A binder for this site on a winged helix-turn-helix domain-containing protein from Moraxella has to cover exposed hydrophobic side chains while accommodating the polar groups between them. Leucine, proline and phenylalanine lie beside charged residues and open stretches of backbone, spread over helices, strands and loops, and any polar group that loses its water needs a new partner.

The target sequence is: MTQNQQILDYLMAGNTITPLEALERFGCFSLAARVYELKNTHGKPIQSKLIELPNGKRCAQYWLDRDYIAITSLKDQMGVNGVKSV

The starting design, a helical minibinder of 72 residues, is: SNREILRYLLEGSDDKFMKAIKAGDYERAAEVIIPTHAKFLGDESAISDLQQIKDALGPEKFVKLLMRRLSQ

This is the structural model for those sequences.
Amino acid sequence: MTQNQQILDYLMAGNTITPLEALERFGCFSLAARVYELKNTHGKPIQSKLIELPNGKRCAQYWLDRDYIAITSLKDQMGVNGVKSV
Amino acid sequence: SNREILRYLLEGSDDKFMKAIKAGDYERAAEVIIPTHAKFLGDESAISDLQQIKDALGPEKFVKLLMRRLSQ
């Protein structure tokens, strides 16, 4: 399973992800590049913001739109989407 | 590869990495390991992600985490 697919599955489950979480969970050192590919090559509506860490510095946090997840999950249950590779 | 990165850090970085570790200067050690890791990955975009990971963990935990993963 590719890192793109691992990250996509994690976001589709309603989770958010940060660079630290991507490294710890998936061994991914370049979350920004994976998100760029998911957004621009695979058309996934990933949202982002900067969150403040306890030390006052910031890191990126990414998630999928909740309505997109709900609609896509319904399509999957109905057999509309088919198998896709990311 | 992980072995190439590790060998470079221990033997080929003009001792910058090892001097920083010996001095307990994990911020300096991170300044060496981040660009080295990104270079061997061939992905300069990893520099920003690695800096964000360092900021989240702190330099000591960050350097120790990366070294542990490189040793696998």

All structures and effects described here come from computational prediction, and none is measured.

## Design 1

A46Q + I53Y, written from here on in the form A46->Q + I53->Y, gives a large predicted loss against the starting design. Both positions lie in binder helix 4, where A46 grazes target F29 and S30, and I53 rests against target P19, L20 and L23. The variant cannot be placed reliably on the target. Crowding by the larger side chains is plausible, but neither change can be blamed alone. The starting design remains the running best.

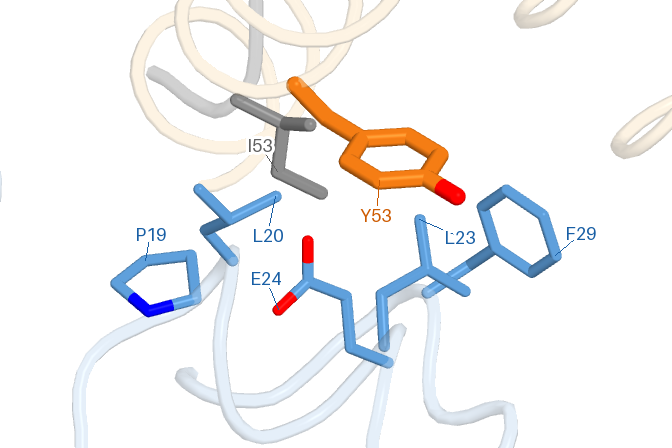
I53->Y beside target P19, L20, L23, E24 and F29, with the old side chain gray, the new one orange and target residues blue. In every panel, a dashed line is a polar contact in that particular model; a bond that most other predictions lack is treated as absent in the text.

## Design 2

With S45->N, predicted binding is essentially unchanged. Serine at this helix 4 position only brushes target S30 and A33, and asparagine finds no lasting contact, so little seems to be at stake. The change is not kept.

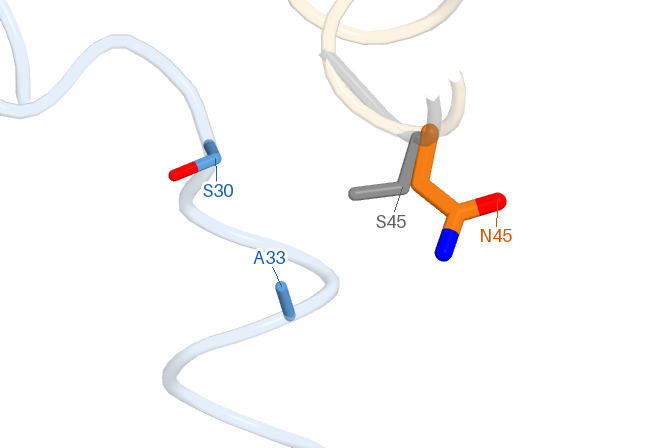
S45->N near target S30 and A33.

## Design 3

R69->W is expected to bind about as well as the running best and is set aside. In binder helix 5, arginine lies against target L23, while tryptophan also reaches G27 and F29. The wider contact brings no evident benefit.

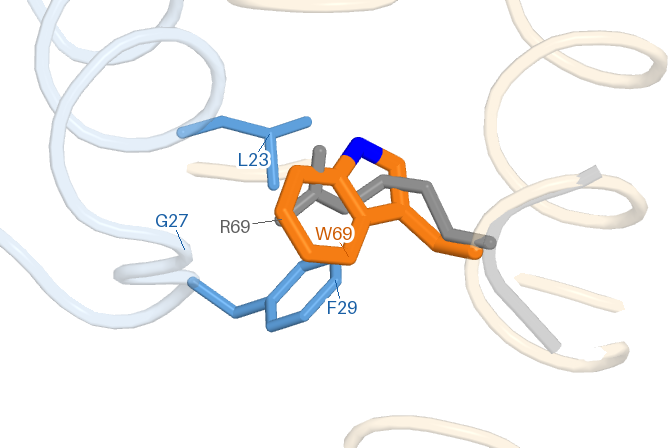
R69->W with target L23, G27 and F29.

## Design 4

Predicted binding is weaker for D55->N + R69->V, and the pair is dropped. The binder's new asparagine in helix 4 keeps the backbone hydrogen bond to target N55 and still lies against target K57, but a neutral amide cannot preserve the salt bridge to that lysine. Binder V69 only skims target L23 and F29, giving up the arginine's firmer contact with L23. Either loss could contribute.

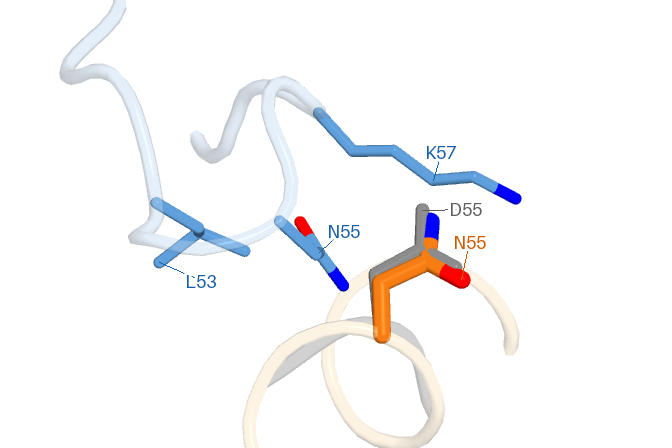
Binder D55->N with target L53, N55 and K57.

## Design 5

I53->A produces a large predicted gain and becomes the running best. Isoleucine touches target P19, L20 and L23, whereas alanine reaches only L20. Elsewhere, binder A56 now meets target L20, and binder F62 and L65 settle against target L23 as binder R69 loosens from it. The likely explanation is that a smaller side chain lets helices 4 and 5 seat more closely, so a residue can lose contacts of its own while the interface improves.

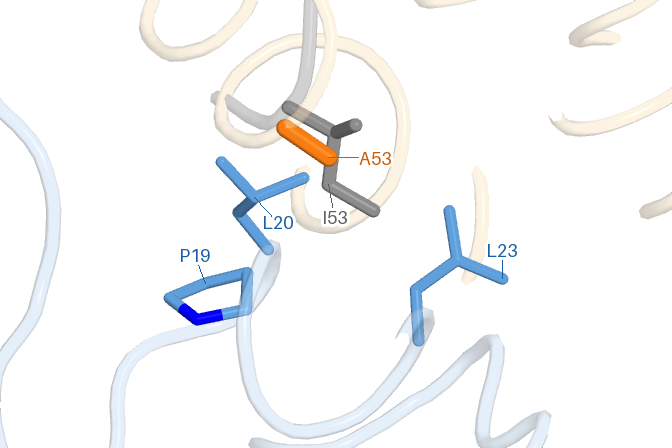
I53->A with target P19, L20 and L23.

## Design 6

L41->I + L50->E is expected to be a much weaker binder and is discarded. Both leucines, in binder helices 3 and 4 respectively, lie against target F29. Afterwards I41 has no stable contact, E50 scarcely reaches the ring, and binder L66 leaves target L23. Placing a carboxylate in this nonpolar environment is probably costly, although the pair does not separate the two changes.

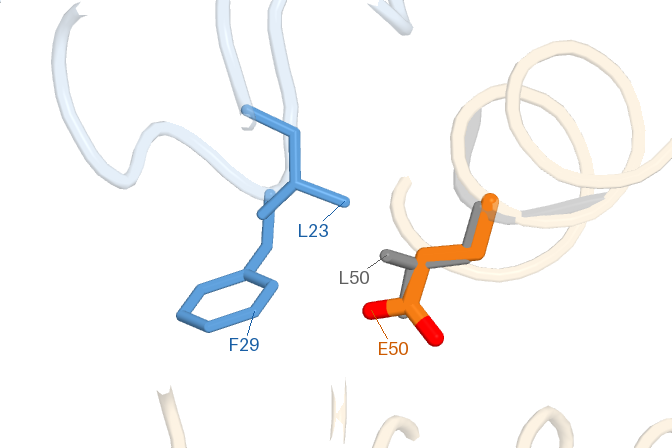
L50->E with target L23 and F29.

## Design 7

A56->L brings a predicted loss and is not retained. Leucine keeps the alanine's contacts with target L20 and L53 and adds C59. However, binder D55 loses its backbone hydrogen bond to target N55, binder F62 leaves target L23, and binder K54 approaches the like charge of target K57. The extra bulk appears to shift helix 4 at its neighbours' expense.

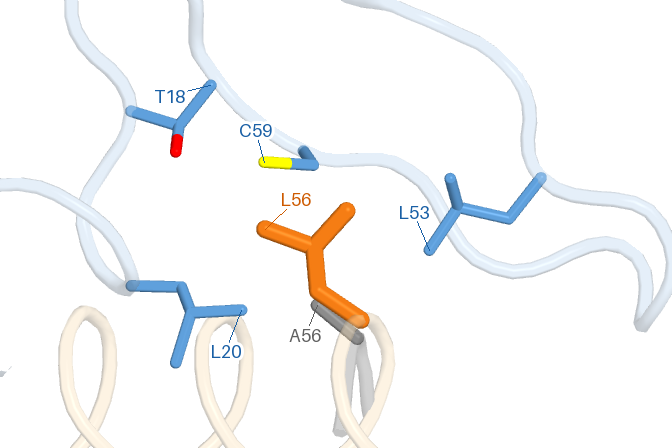
A56->L with target T18, L20, L53 and C59.

## Design 8

R69->V alone leaves predicted binding about the same, so the running best stands. Arginine here makes only glancing contact with target L23, E24, F26 and G27, while valine fits against L23, G27 and F29, and binder L65 gains target E24. These closer contacts are not enough by themselves.

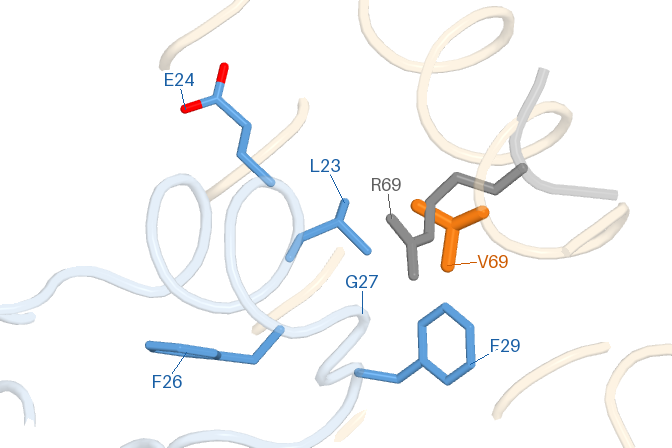
R69->V with target L23, E24, F26, G27 and F29.

## Design 9

For L50->Q + R69->V, predicted binding is stronger, and both changes join I53->A in the running best. Glutamine maintains the leucine's contact with target F29 and adds a hydrogen bond to its backbone. Valine again sits against target L23, G27 and F29. Binder L65 gains target E24 and binder L70 gains target F29, while binder L66 loses target L23.

Because R69->V alone is neutral, the gain points to Q50, at least when V69 is present. Its uncharged amide can donate a hydrogen bond, which the glutamate of design 6 ordinarily cannot.

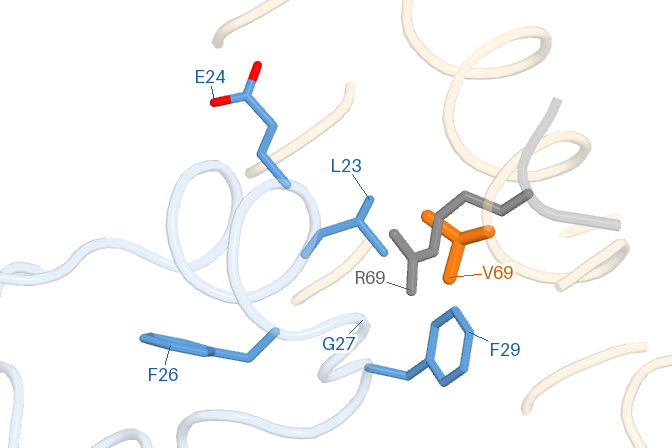
R69->V, one change of the pair, with target L23, E24, F26, G27 and F29.

## Design 10

H37->E yields neither a predicted gain nor a loss and is not adopted. Both side chains reach from binder helix 3 to target F29. Binder S45 gains a hydrogen bond to target S30, and binder A46 and L66 meet target F29 and L23, respectively. The cost of a charge beside the ring may offset these additions.

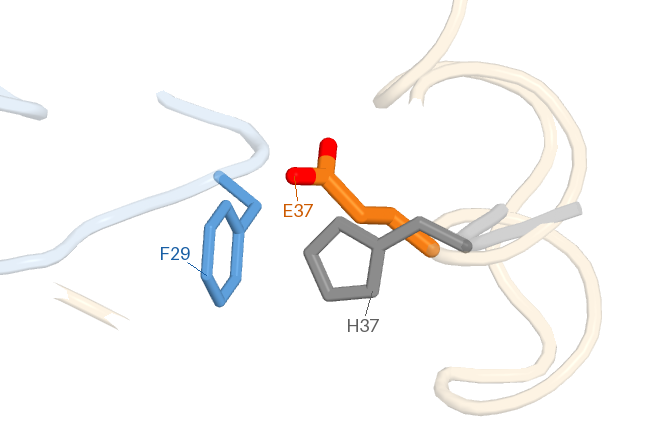
H37->E beside target F29.

## Design 11

Predicted binding is far weaker with D49->S + L65->Y, and neither change is kept. Binder D49, in helix 4, contacts target P19, S30 and L31 and hydrogen-bonds to the backbone of L31 and A32. Binder L65, in helix 5, lies against target L23 and E24. No dependable arrangement of the complex emerges for the variant. Serine may be too short for the backbone bonds, or tyrosine too large for its space.

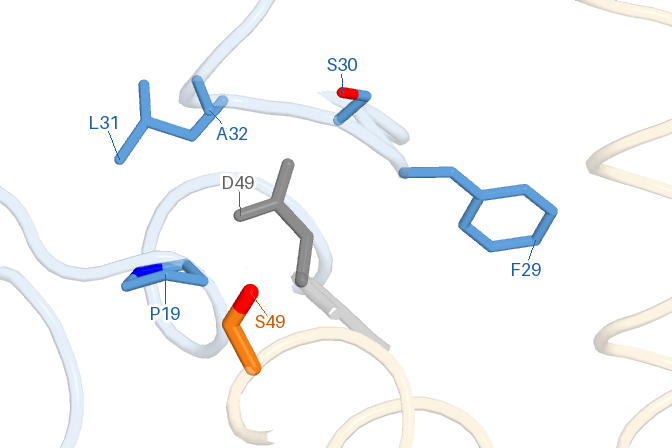
D49->S with target P19, F29, S30, L31 and A32.

## Design 12

H37->I is expected to be a stronger binder and is carried forward into the running best. Like histidine, isoleucine contacts target F29, and binder L66 regains target L23. That contact also returns with glutamate in design 10, so the advantage more likely comes from setting a wholly nonpolar side chain against the ring.

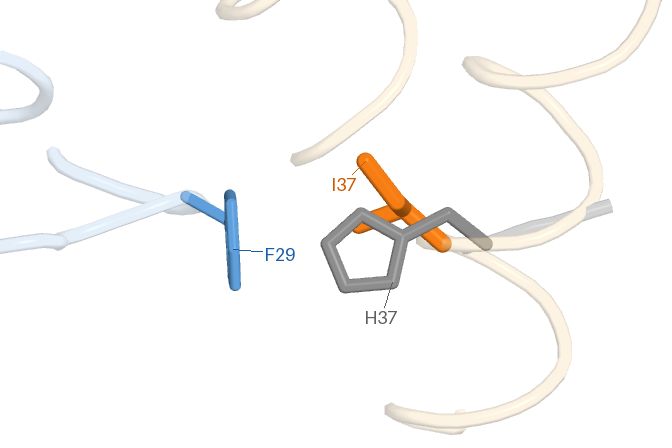
H37->I beside target F29.

## Design 13

A large predicted loss follows D49->W + A53->V, leaving the running best in place. Beforehand, binder D49 bonds to the backbone of target L31 and A32, and binder A53 touches target L20. The variant's position on the target is too uncertain to assign contacts. Tryptophan is bulky and cannot accept hydrogen bonds as aspartate does, which makes it a plausible cause, though valine adds volume too.

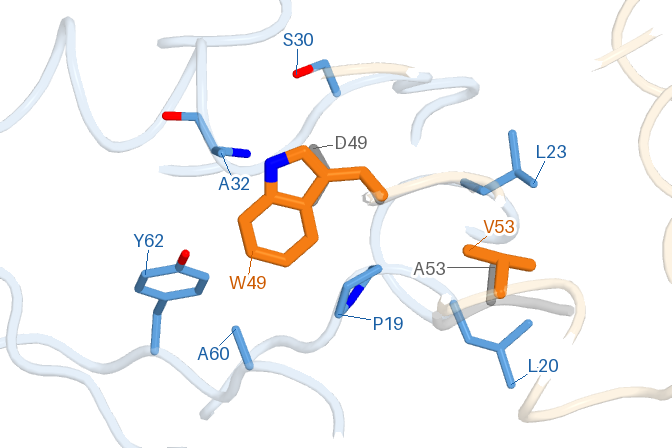
D49->W + A53->V with target P19, L20, L23, S30, A32, A60 and Y62.

## Design 14

S45->F makes no appreciable difference to predicted binding and is left out. Serine lightly touches target S30, A32 and A33, and phenylalanine merely grazes S30. The ring apparently finds nothing to cover at this edge.

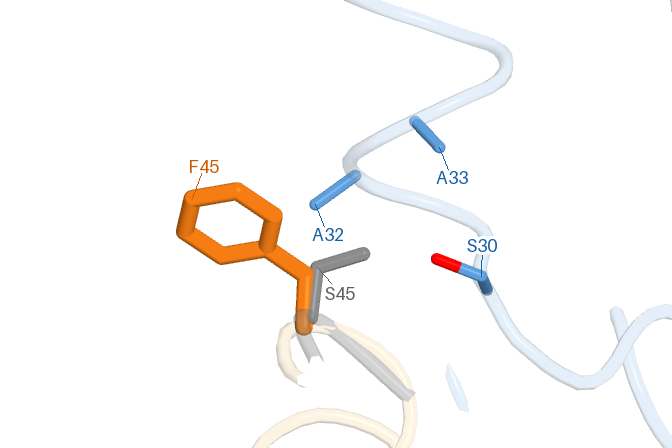
S45->F near target S30, A32 and A33.

## Design 15

With A46->V, predicted binding holds level, and alanine stays. Valine turns a marginal approach to target F29 and S30 into direct contact with F29. Other binder residues already surround that ring, which may leave little to gain.

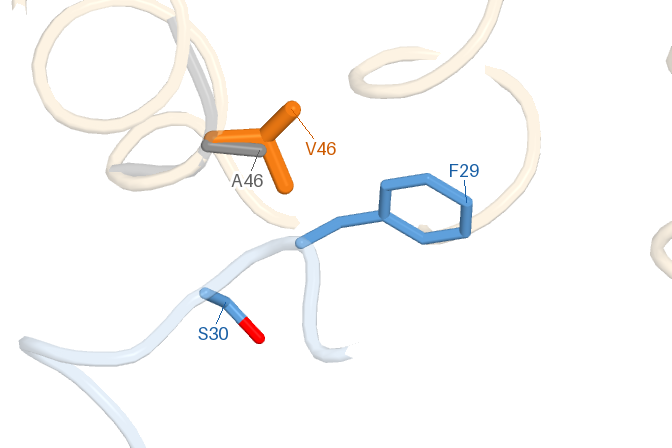
A46->V with target F29 and S30.

## Design 16

D55->E is predicted to match the running best and is not taken up. Glutamate retains the backbone hydrogen bond to target N55 and adds a further bond to that residue. It still touches target K57 but loses the salt bridge, suggesting a roughly even trade.

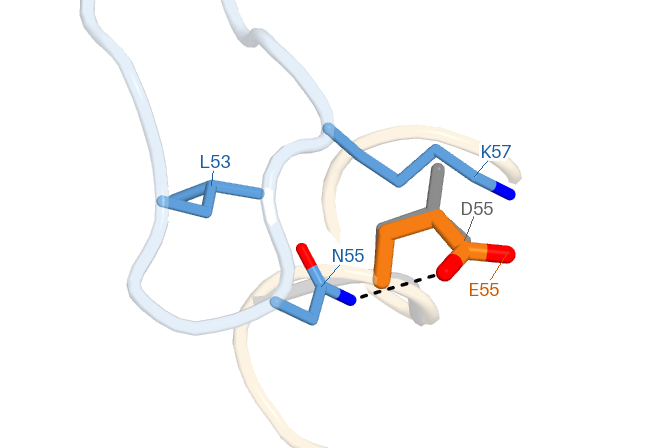
Binder D55->E with target L53, N55 and K57.

## Design 17

Predicted binding is much the same after S48->D, so serine remains. Neither side chain at this helix 4 position holds a contact with the target, consistent with the lack of effect.

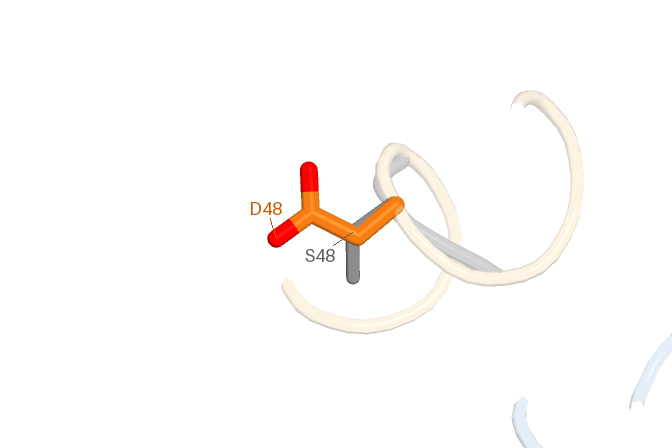
S48->D, with no target residue close enough to be drawn.

## Design 18

A46->I + A53->V is expected to be a comparable binder and does not replace the running best. Binder I46 makes firmer contact with target F29, and binder V53 touches target P19 as well as L20. Binder N2 reaches target F29, and the hydrogen bond to target S30 passes from binder D43 to S45. Meanwhile, binder A56 and F62 lose target L20 and L23, respectively. Valine is thus tolerated at position 53 in this pairing, which implicates D49->W in the loss of design 13.

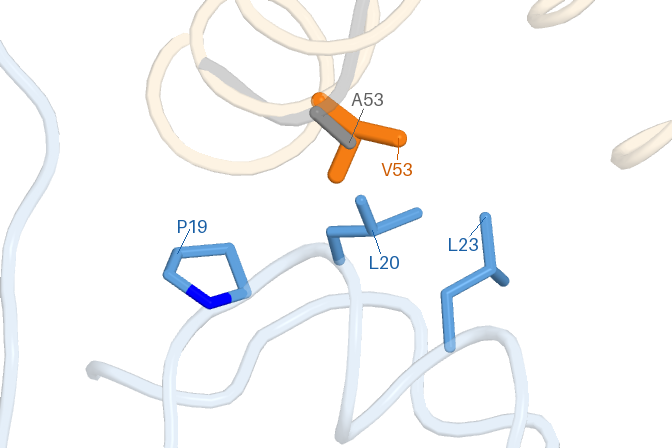
A53->V with target P19, L20 and L23.

## Design 19

L41->I shows no clear predicted gain or loss, and leucine is retained. Isoleucine preserves the contact with target F29, binder N2 and A46 also meet that ring, and binder S45 bonds to target S30. This tolerance suggests that L50->E drives the loss in design 6, although the surrounding sequence differs.

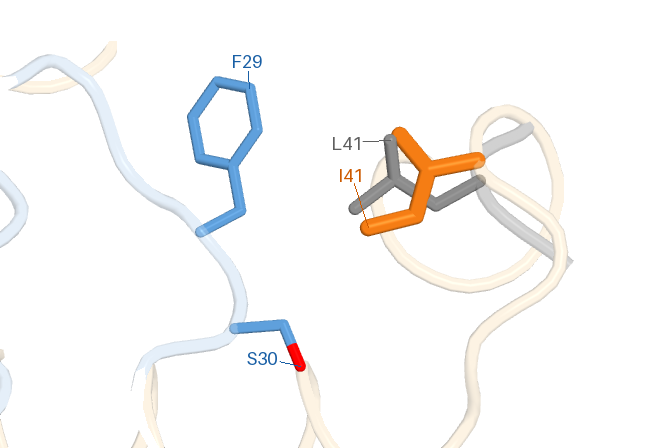
L41->I with target F29 and S30.

## The overall best design

The best design is design 12, which carries H37->I + L50->Q + I53->A + R69->V. Its interface is modelled with confidence, and its predicted binding is far stronger than that of the starting design.

Its sequence is: SNREILRYLLEGSDDKFMKAIKAGDYERAAEVIIPTIAKFLGDESAISDQQQAKDALGPEKFVKLLMRVLSQ

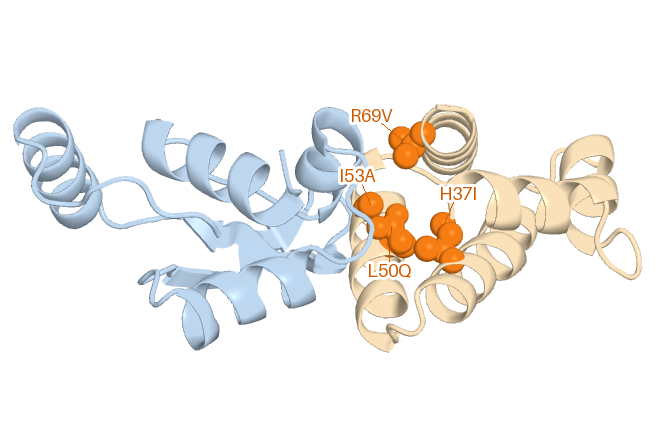
The whole final complex, with the target pale blue, the binder pale orange and the side chains that differ from the start as orange spheres.

## What the target wants from a binder

The predictions favor a largely nonpolar enclosure for target F29 and L23. Binder I37, L41, L66, V69 and L70 surround the first, and binder F62, L65, L66 and V69 cover the second. Facing target L20, beside binder L57, they favor small side chains at binder positions 53 and 56. Alanine does much better than isoleucine at 53, where valine can be tolerated, and better than leucine at 56.

The favored polar residues pair mainly with the target's backbone: binder D49 with target L31 and A32, binder Q50 with target F29, and binder Q52, which is never varied, with target A60. Either acidic residue suits binder position 55, near target N55 and K57. The changes tried at binder positions 45 and 48, and added hydrophobic bulk at 46, offer no predicted benefit.

The predictions argue against bulky side chains at binder positions 53 and 56 and, on the less direct evidence of paired changes, against replacing D49 or placing a negative charge at position 50.